Nanobody design against a Massilia SnoaL-like protein

The target was a SnoaL-like domain-containing protein from Massilia.

Target sequence: MVYTHCLIDNKIRRTRIVVTTSTASKQIEVEVLDAFEALVEASKALDADRYFAYFDKEKFTGLSADGKAWQSIKNLEDVIGPGFAAVDKIVSLEFYNVKVTVINQATAILVNEFKQTILLKDKSLVKQAGGGTQVWSRCEDAWKLVSISASDASERGDVVF

Starting nanobody, numbered sequentially along the chain: QVQLVESGGGLVQAGGSLRLSCAASGFTNVIIAMHWYRQAPGKEREWVAAIEVVSGSTHYADSVKGRFTISRDNAKNTVYLQMNSLKPEDTAVYYCNVIGFFAIISGSDYWGQGTQVTVSA

In silico complex, binder last:
């Protein structure tokens, strides 16, 4: 068998039932948070190549903030590439109410809320707020994002920037 | 609430002109690209034209190059499609599509309700 795809099952460890303990769950939580923080740093650097390195491009699906299903990574690429190109700098980006739920050794769900202020190359200043759900999957020795669902909270009356 | 309002469609004779408008309001995300698509009865939706908001670059499908012009009014968040030398094959419902950058880790696209363009021989 050729290692050309992510194997998260017993095919490599064929005789073991995977059991997630509370100590193993805590380690996975830390690993996923570290991967998420690295993704955020790639975003702040406006580095699309580094940003997409944290994604499983073959398995990715998503949901846009207005509820449209994304069938592949191309939907996200079509937004992120032009979006990063339009930004001069990230003035602030805060994630809060972040929680990681470990499903097993190879899968975790991260939920968050966020707010940001960005400066565009045309000098406009934009403030945005929302939240999201992320599904992280372990591919070999790396955690990869396999799904993002975003939601727009900018019209909620309780958002403070 | 995000709204895209298309206008300017109608009935016109071949060789005539129409100007479509799409007014965008209620956006909290960054509008980075605006598109026109069209769909004729029994056909799949096809892309017609695009404008990149920050650069101003425009792009066109081969079937409309030289006849259609996309433009926008920055102050009004409005995109236009000037359609000249219209042909019966241009008959379709025309849709506005706006791509918004929402957070540096996500984004959205939005669609208008469509406006009918009918070109008679």

All structures and binding effects were computed, and none has been tested by experiment.

The first candidate, with Ser55 to Ile, was predicted to bind more avidly than the starting nanobody and became the parent sequence. In CDR2, serine had made no stable contact, whereas isoleucine lay against the target's Ala85 and Ala86. Covering these small nonpolar residues probably outweighed the loss of a salt bridge between binder Asp109 and target Lys68.

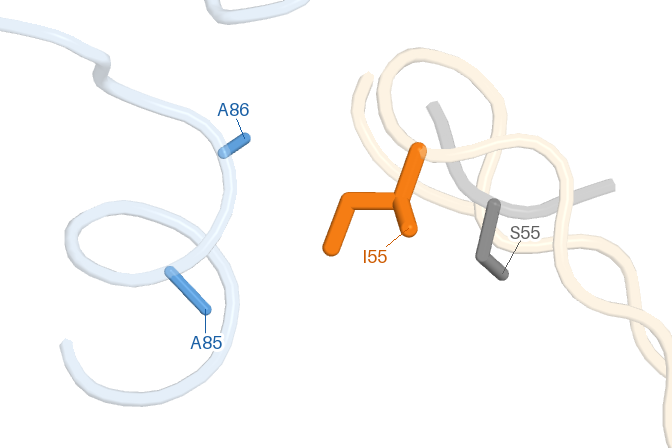
Ser55 to Ile beside target Ala85 and Ala86, with the old side chain gray, the new one orange and target residues blue. Each close-up shows one of several predicted models, with close polar atoms joined by dashes; the text counts only contacts that most of the models share.

With Gly100 to Ala and Phe102 to Leu in CDR3, the complex was expected to form about as readily, so the parent sequence stayed. Position 100 only grazed target Val79 either way. Leucine kept the ring's contacts with target Ala65, Phe114, Gln128 and Asp152 but lost Ser151, suggesting that a smaller hydrophobic group could serve here.

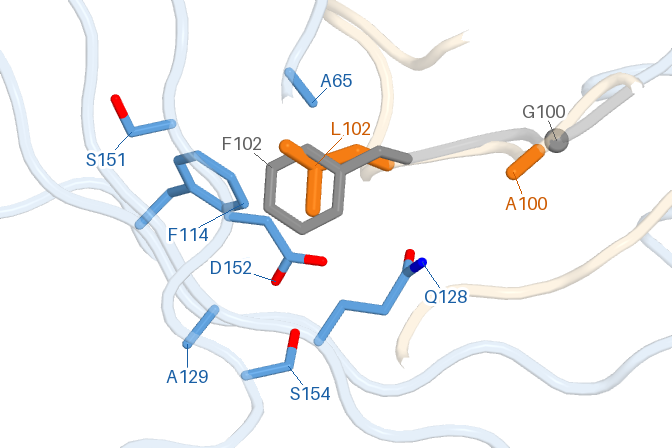
Gly100 to Ala and Phe102 to Leu, with target Ala65, Phe114, Gln128 and Asp152.

Ile105 to Gly with Ser108 to Ala, also in CDR3, seemed to leave predicted affinity intact, and neither was kept. Isoleucine had rested on target Ile148, which glycine merely brushed, while position 108 remained at the fringe of the interface. Isoleucine may therefore have been contributing little.

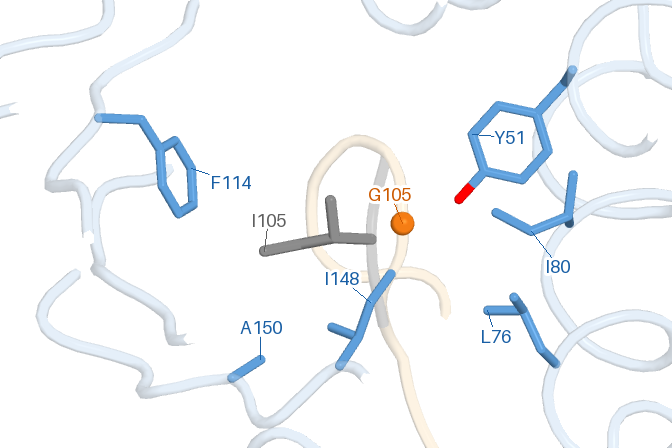
Ile105 to Gly, with target Tyr51, Ile80, Phe114 and Ile148.

The candidate with Ile105 to Leu was predicted to bind more tightly and became the parent sequence. The side chain's contact moved from target Ile148 to Phe95. Leucine is as large as isoleucine but branches farther from the backbone, which may have fitted this hydrophobic region better.

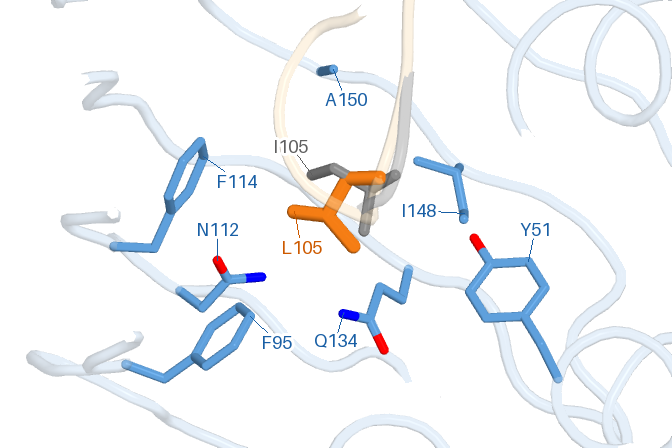
Ile105 to Leu, with target Tyr51, Phe95 and Ile148.

When CDR3 underwent Ala103 to Leu, the modeled complex was expected to form less readily, and the mutation was dropped. Alanine had touched target Phe114 and made a backbone hydrogen bond to Gln128. Leucine lost both and met Gln116 instead, suggesting that the extra bulk displaced the loop.

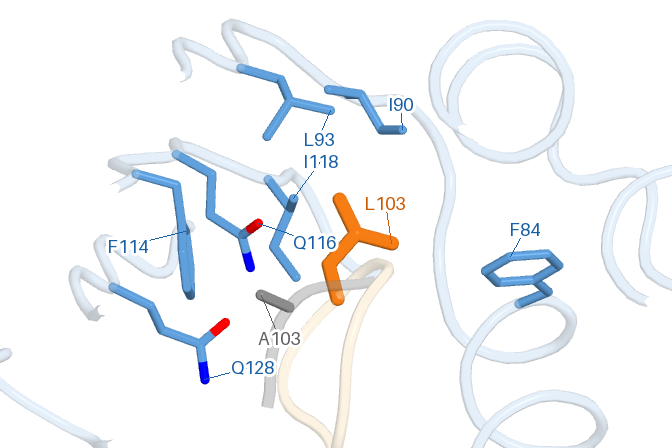
Ala103 to Leu, with target Phe114, Gln116 and Gln128.

Ser106 to Trp in CDR3 appeared to diminish predicted affinity and was discarded. Serine's hydrogen bond to the backbone of target Ala65 gave way to ring contacts with Phe114, Gly132, Ile148 and Ala150. Meanwhile, binder Ile104 lost target Val40, Phe95 and its backbone bond to Tyr51, settling by Ile90 and Gln116. Accommodating the large ring probably pushed it out of place.

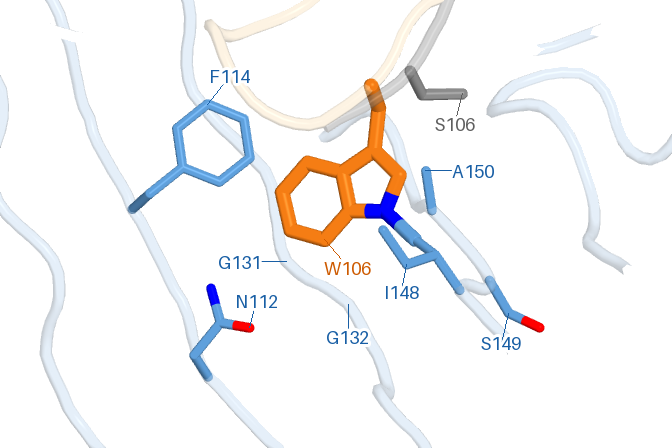
Ser106 to Trp, with target Phe114, Gly132, Ile148 and Ala150.

A candidate with Phe102 to Leu alone was predicted to bind about as avidly as the parent sequence, which was retained. Leucine again held target Ala65, Phe114, Gln128 and Asp152, while giving up Ala129 and Ser151. The aromatic ring thus looked dispensable.

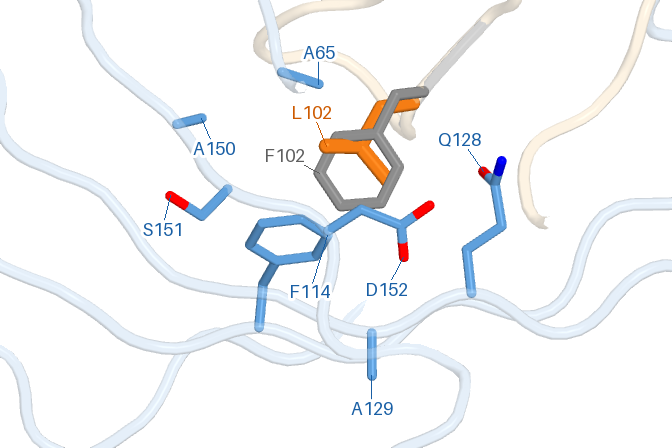
Phe102 to Leu, with target Ala65, Phe114, Ala129 and Ser151.

With Ile32 to Arg in CDR1, the complex was expected to form far less readily, and the candidate was rejected. Isoleucine had covered target Pro82 and Ala86, but arginine found no lasting partner. Binder Ser108 and Tyr110 also lost their hydrogen bonds to target Asp66. A long, charged side chain probably suited this nonpolar helix surface poorly.

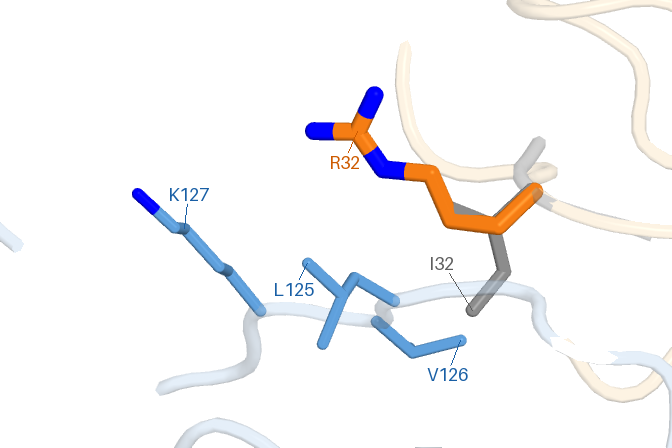
Ile32 to Arg, with the old binder laid onto the new pose and target Leu125, Val126 and Lys127 drawn.

Phe101 to Asp with Asp109 to Leu, both in CDR3, seemed to lower computed affinity, and neither was kept. Phenylalanine had nestled against target Gly83, Phe84 and Ile118, with a backbone bond to Gln128, which aspartate only skimmed. Leu109 traded a salt bridge and backbone bond to target Lys68 for contact with Val79. Either loss could have been responsible.

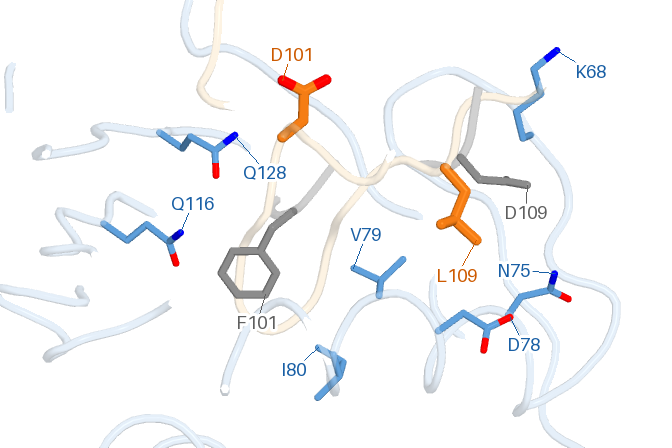
Phe101 to Asp and Asp109 to Leu, with target Lys68, Val79 and Gln128.

The candidate carrying Leu105 to Tyr and Gly107 to Ala was predicted to bind less avidly and was set aside. Tyrosine left target Phe95, hydrogen-bonded to Asn112 and spread across strand residues including Phe114 and Ile148, while Ala107 met target Val79. Binder Ile104 lost target Val40 and Leu93, so added bulk at either position may have unseated it.

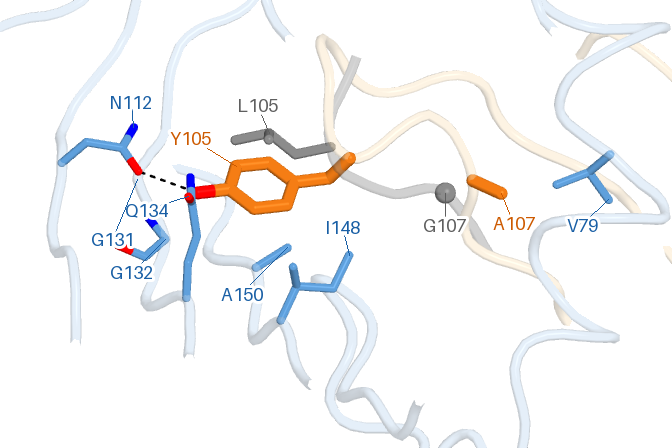
Leu105 to Tyr and Gly107 to Ala, with target Val79, Asn112 and Ile148.

After Val54 to Pro in CDR2 and Tyr110 to Lys in CDR3, the complex was expected to form less readily, so the parent sequence stood. Proline kept target Ala86 and Asp122 but lost valine's contacts with Leu120 and Lys121. Lysine still touched target Asp66, yet lacked tyrosine's hydrogen bond and formed no salt bridge despite its complementary charge. Both mutations may have contributed.

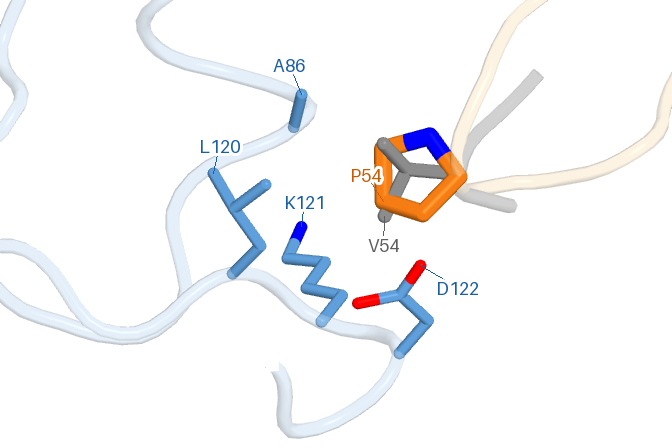
Val54 to Pro, with target Ala86, Leu120, Lys121 and Asp122.

Ile104 to Gly appeared to weaken predicted binding and was not adopted. Isoleucine had occupied a largely hydrophobic pocket lined by target Val40, Ser43, Leu93 and Phe95. Glycine kept the backbone bond to Tyr51 and added one to Ser43, but these apparently could not make up for the missing side chain.

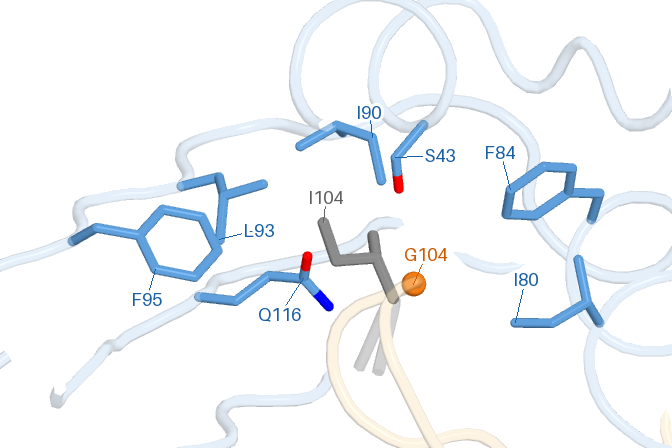
Ile104 to Gly, with target Ser43, Leu93 and Phe95.

The candidate with Ile32 to Val and Gly100 to Ile was predicted to bind more avidly and became the parent sequence. Valine preserved contact with target Pro82 and Ala86 and added Gly83, while position 100 still only grazed Val79. Elsewhere, binder Asn29 gained a hydrogen bond to target Asp152, and binder Val30 and Leu105 reached target Leu120 and Tyr51, respectively. The loops may have seated more closely, though neither mutation could be credited alone.

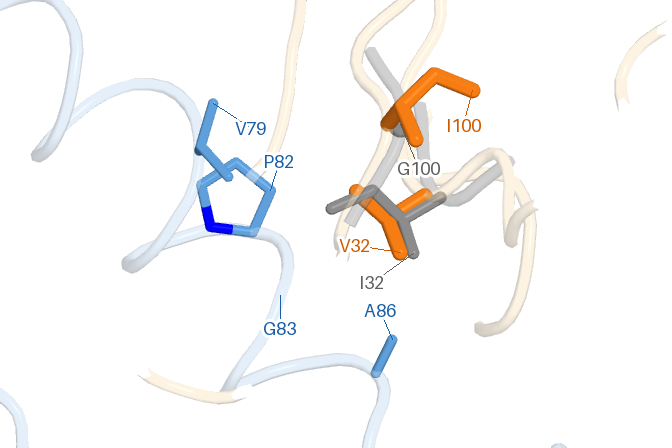
Ile32 to Val and Gly100 to Ile, with target Val79, Pro82, Gly83 and Ala86.

With Ala33 to Met in CDR1 and Phe102 to Asn, the complex was expected to form more readily, and both entered the parent sequence. Methionine lay against target Pro82, which alanine had scarcely reached. Asn102 gave up the ring's packing but made backbone hydrogen bonds to target Gln116 and Gln128, while binder Ala103 lost its bond to Gln128. Better helix coverage, the rearranged backbone or both could explain the gain.

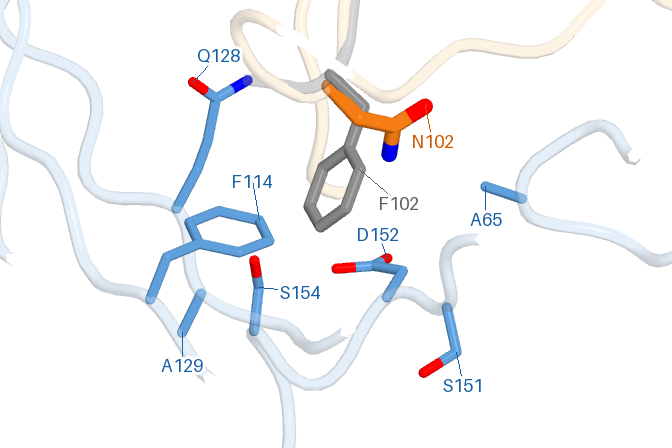
Phe102 to Asn, with target Ala65, Phe114, Gln128 and Asp152.

Phe101 to Arg seemed to diminish predicted affinity sharply and was rejected. Arginine kept target Gly83, Ile118 and the backbone bond to Gln128, and added Val87 and another bond to Gln128. However, it lost Val79, Ile80 and Phe84, and binder Leu105 came away from target Leu39 and Ile148. As with aspartate, a charged group probably substituted poorly for the ring in these hydrophobic surroundings.

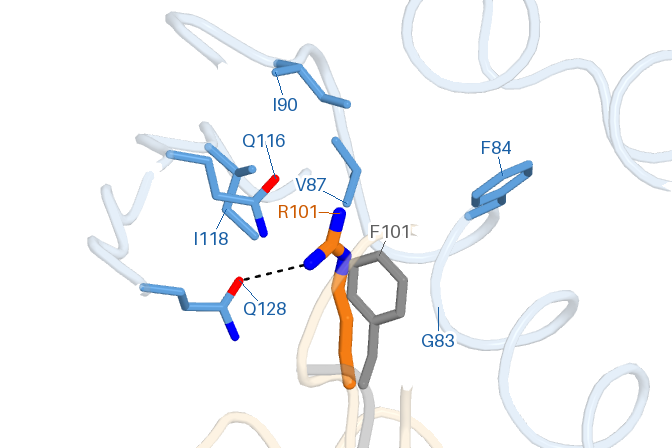
Phe101 to Arg, with target Gly83, Phe84, Ile118 and Gln128.

The candidate with Ile55 to Glu and Ser106 to Ile was predicted to bind less avidly and was dropped. Glutamate added a salt bridge to the existing contact with target Lys121, and Ile106 pressed against target Ala65, Phe114 and Ala150, where serine had made little contact. Yet binder Phe101 and Asn102 lost their backbone bonds to target Gln128, and binder Thr28 its bond to target Glu155. These losses may have outweighed the gains.

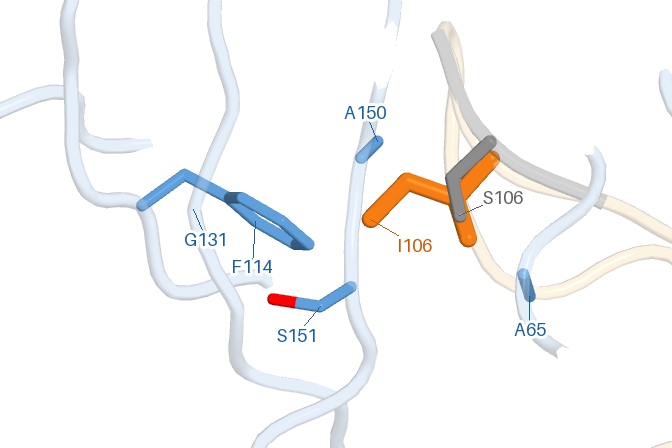
Ser106 to Ile, with target Ala65, Phe114 and Ala150.

With Ile99 to Tyr in CDR3, the complex was expected to form about as readily, leaving the parent sequence unchanged. Tyrosine kept target Val79 and added Asp78, and binder Lys76 gained a salt bridge to target Asp122. Lost hydrogen bonds from binder Thr28 to target Glu155 and binder Asn102 to target Gln116 may have offset this.

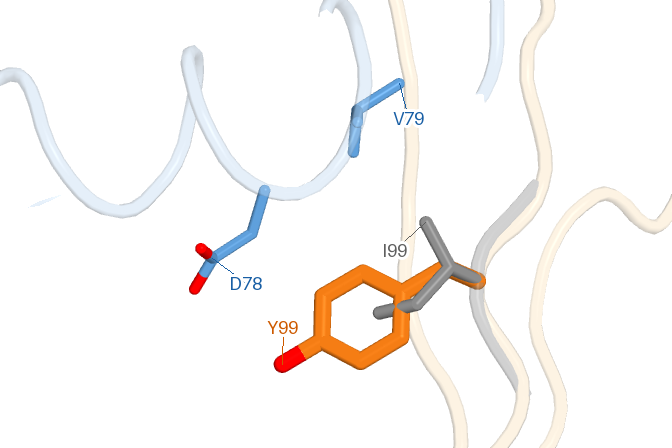
Ile99 to Tyr, with target Asp78 and Val79.

Ser106 to Leu appeared to leave predicted affinity intact and was not carried forward. Leucine made contacts that serine had largely lacked, with target Ala65, Phe114 and Ala150 through Asp152. Binder Thr28, Asn29 and Phe101 lost hydrogen bonds, however, so extra bulk here again seemed to come at a cost elsewhere.

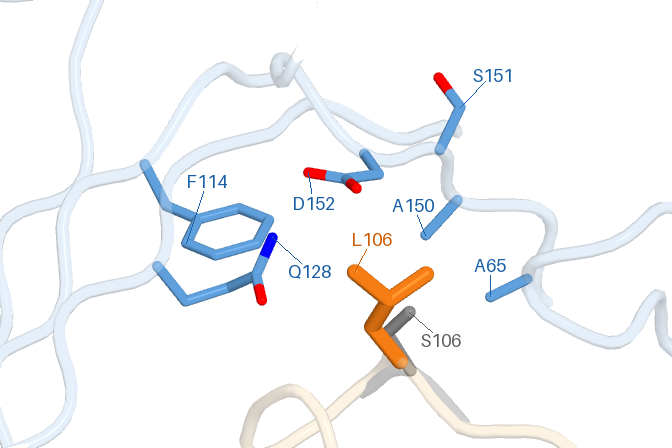
Ser106 to Leu, with target Ala65, Phe114, Ala150 and Asp152.

The best design combined Ile32 to Val, Ala33 to Met, Ser55 to Ile, Gly100 to Ile, Phe102 to Asn and Ile105 to Leu. It was predicted to bind far better than the starting nanobody, with a confidently modeled interface.

Final sequence: QVQLVESGGGLVQAGGSLRLSCAASGFTNVIVMMHWYRQAPGKEREWVAAIEVVIGSTHYADSVKGRFTISRDNAKNTVYLQMNSLKPEDTAVYYCNVIIFNAILSGSDYWGQGTQVTVSA

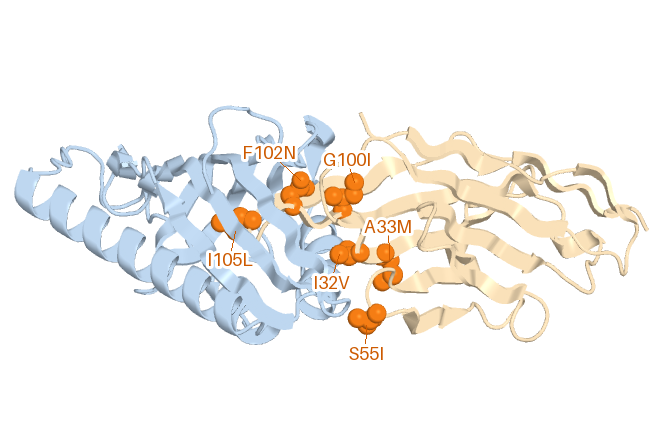
The final complex, with the target pale blue, the binder pale orange and side chains that differ from the start as orange spheres.

Overall, the predictions favored a binder with well-fitted hydrophobic side chains in CDR3. These were Phe101 against target Ile80, Phe84 and Ile118, Ile104 by target Val40, Leu93 and Phe95, and Leu105 among target Leu39, Tyr51 and Ile148. Position 103 did better with a small residue, and enlarging Ser106 never helped. Position 102 needed no ring, and in the best design its backbone joined that of Phe101 in hydrogen bonding to target Gln128.

Around this core, the predictions favored nonpolar residues at binder positions 32 and 33 over target Pro82, and at 54 and 55 near target Ala86 and the Leu120 to Asp122 stretch. They argued most strongly against arginine at 32 or 101, and also against emptying position 104 or adding bulk that displaced it. New contacts offered little when existing packing or hydrogen bonds were lost in exchange.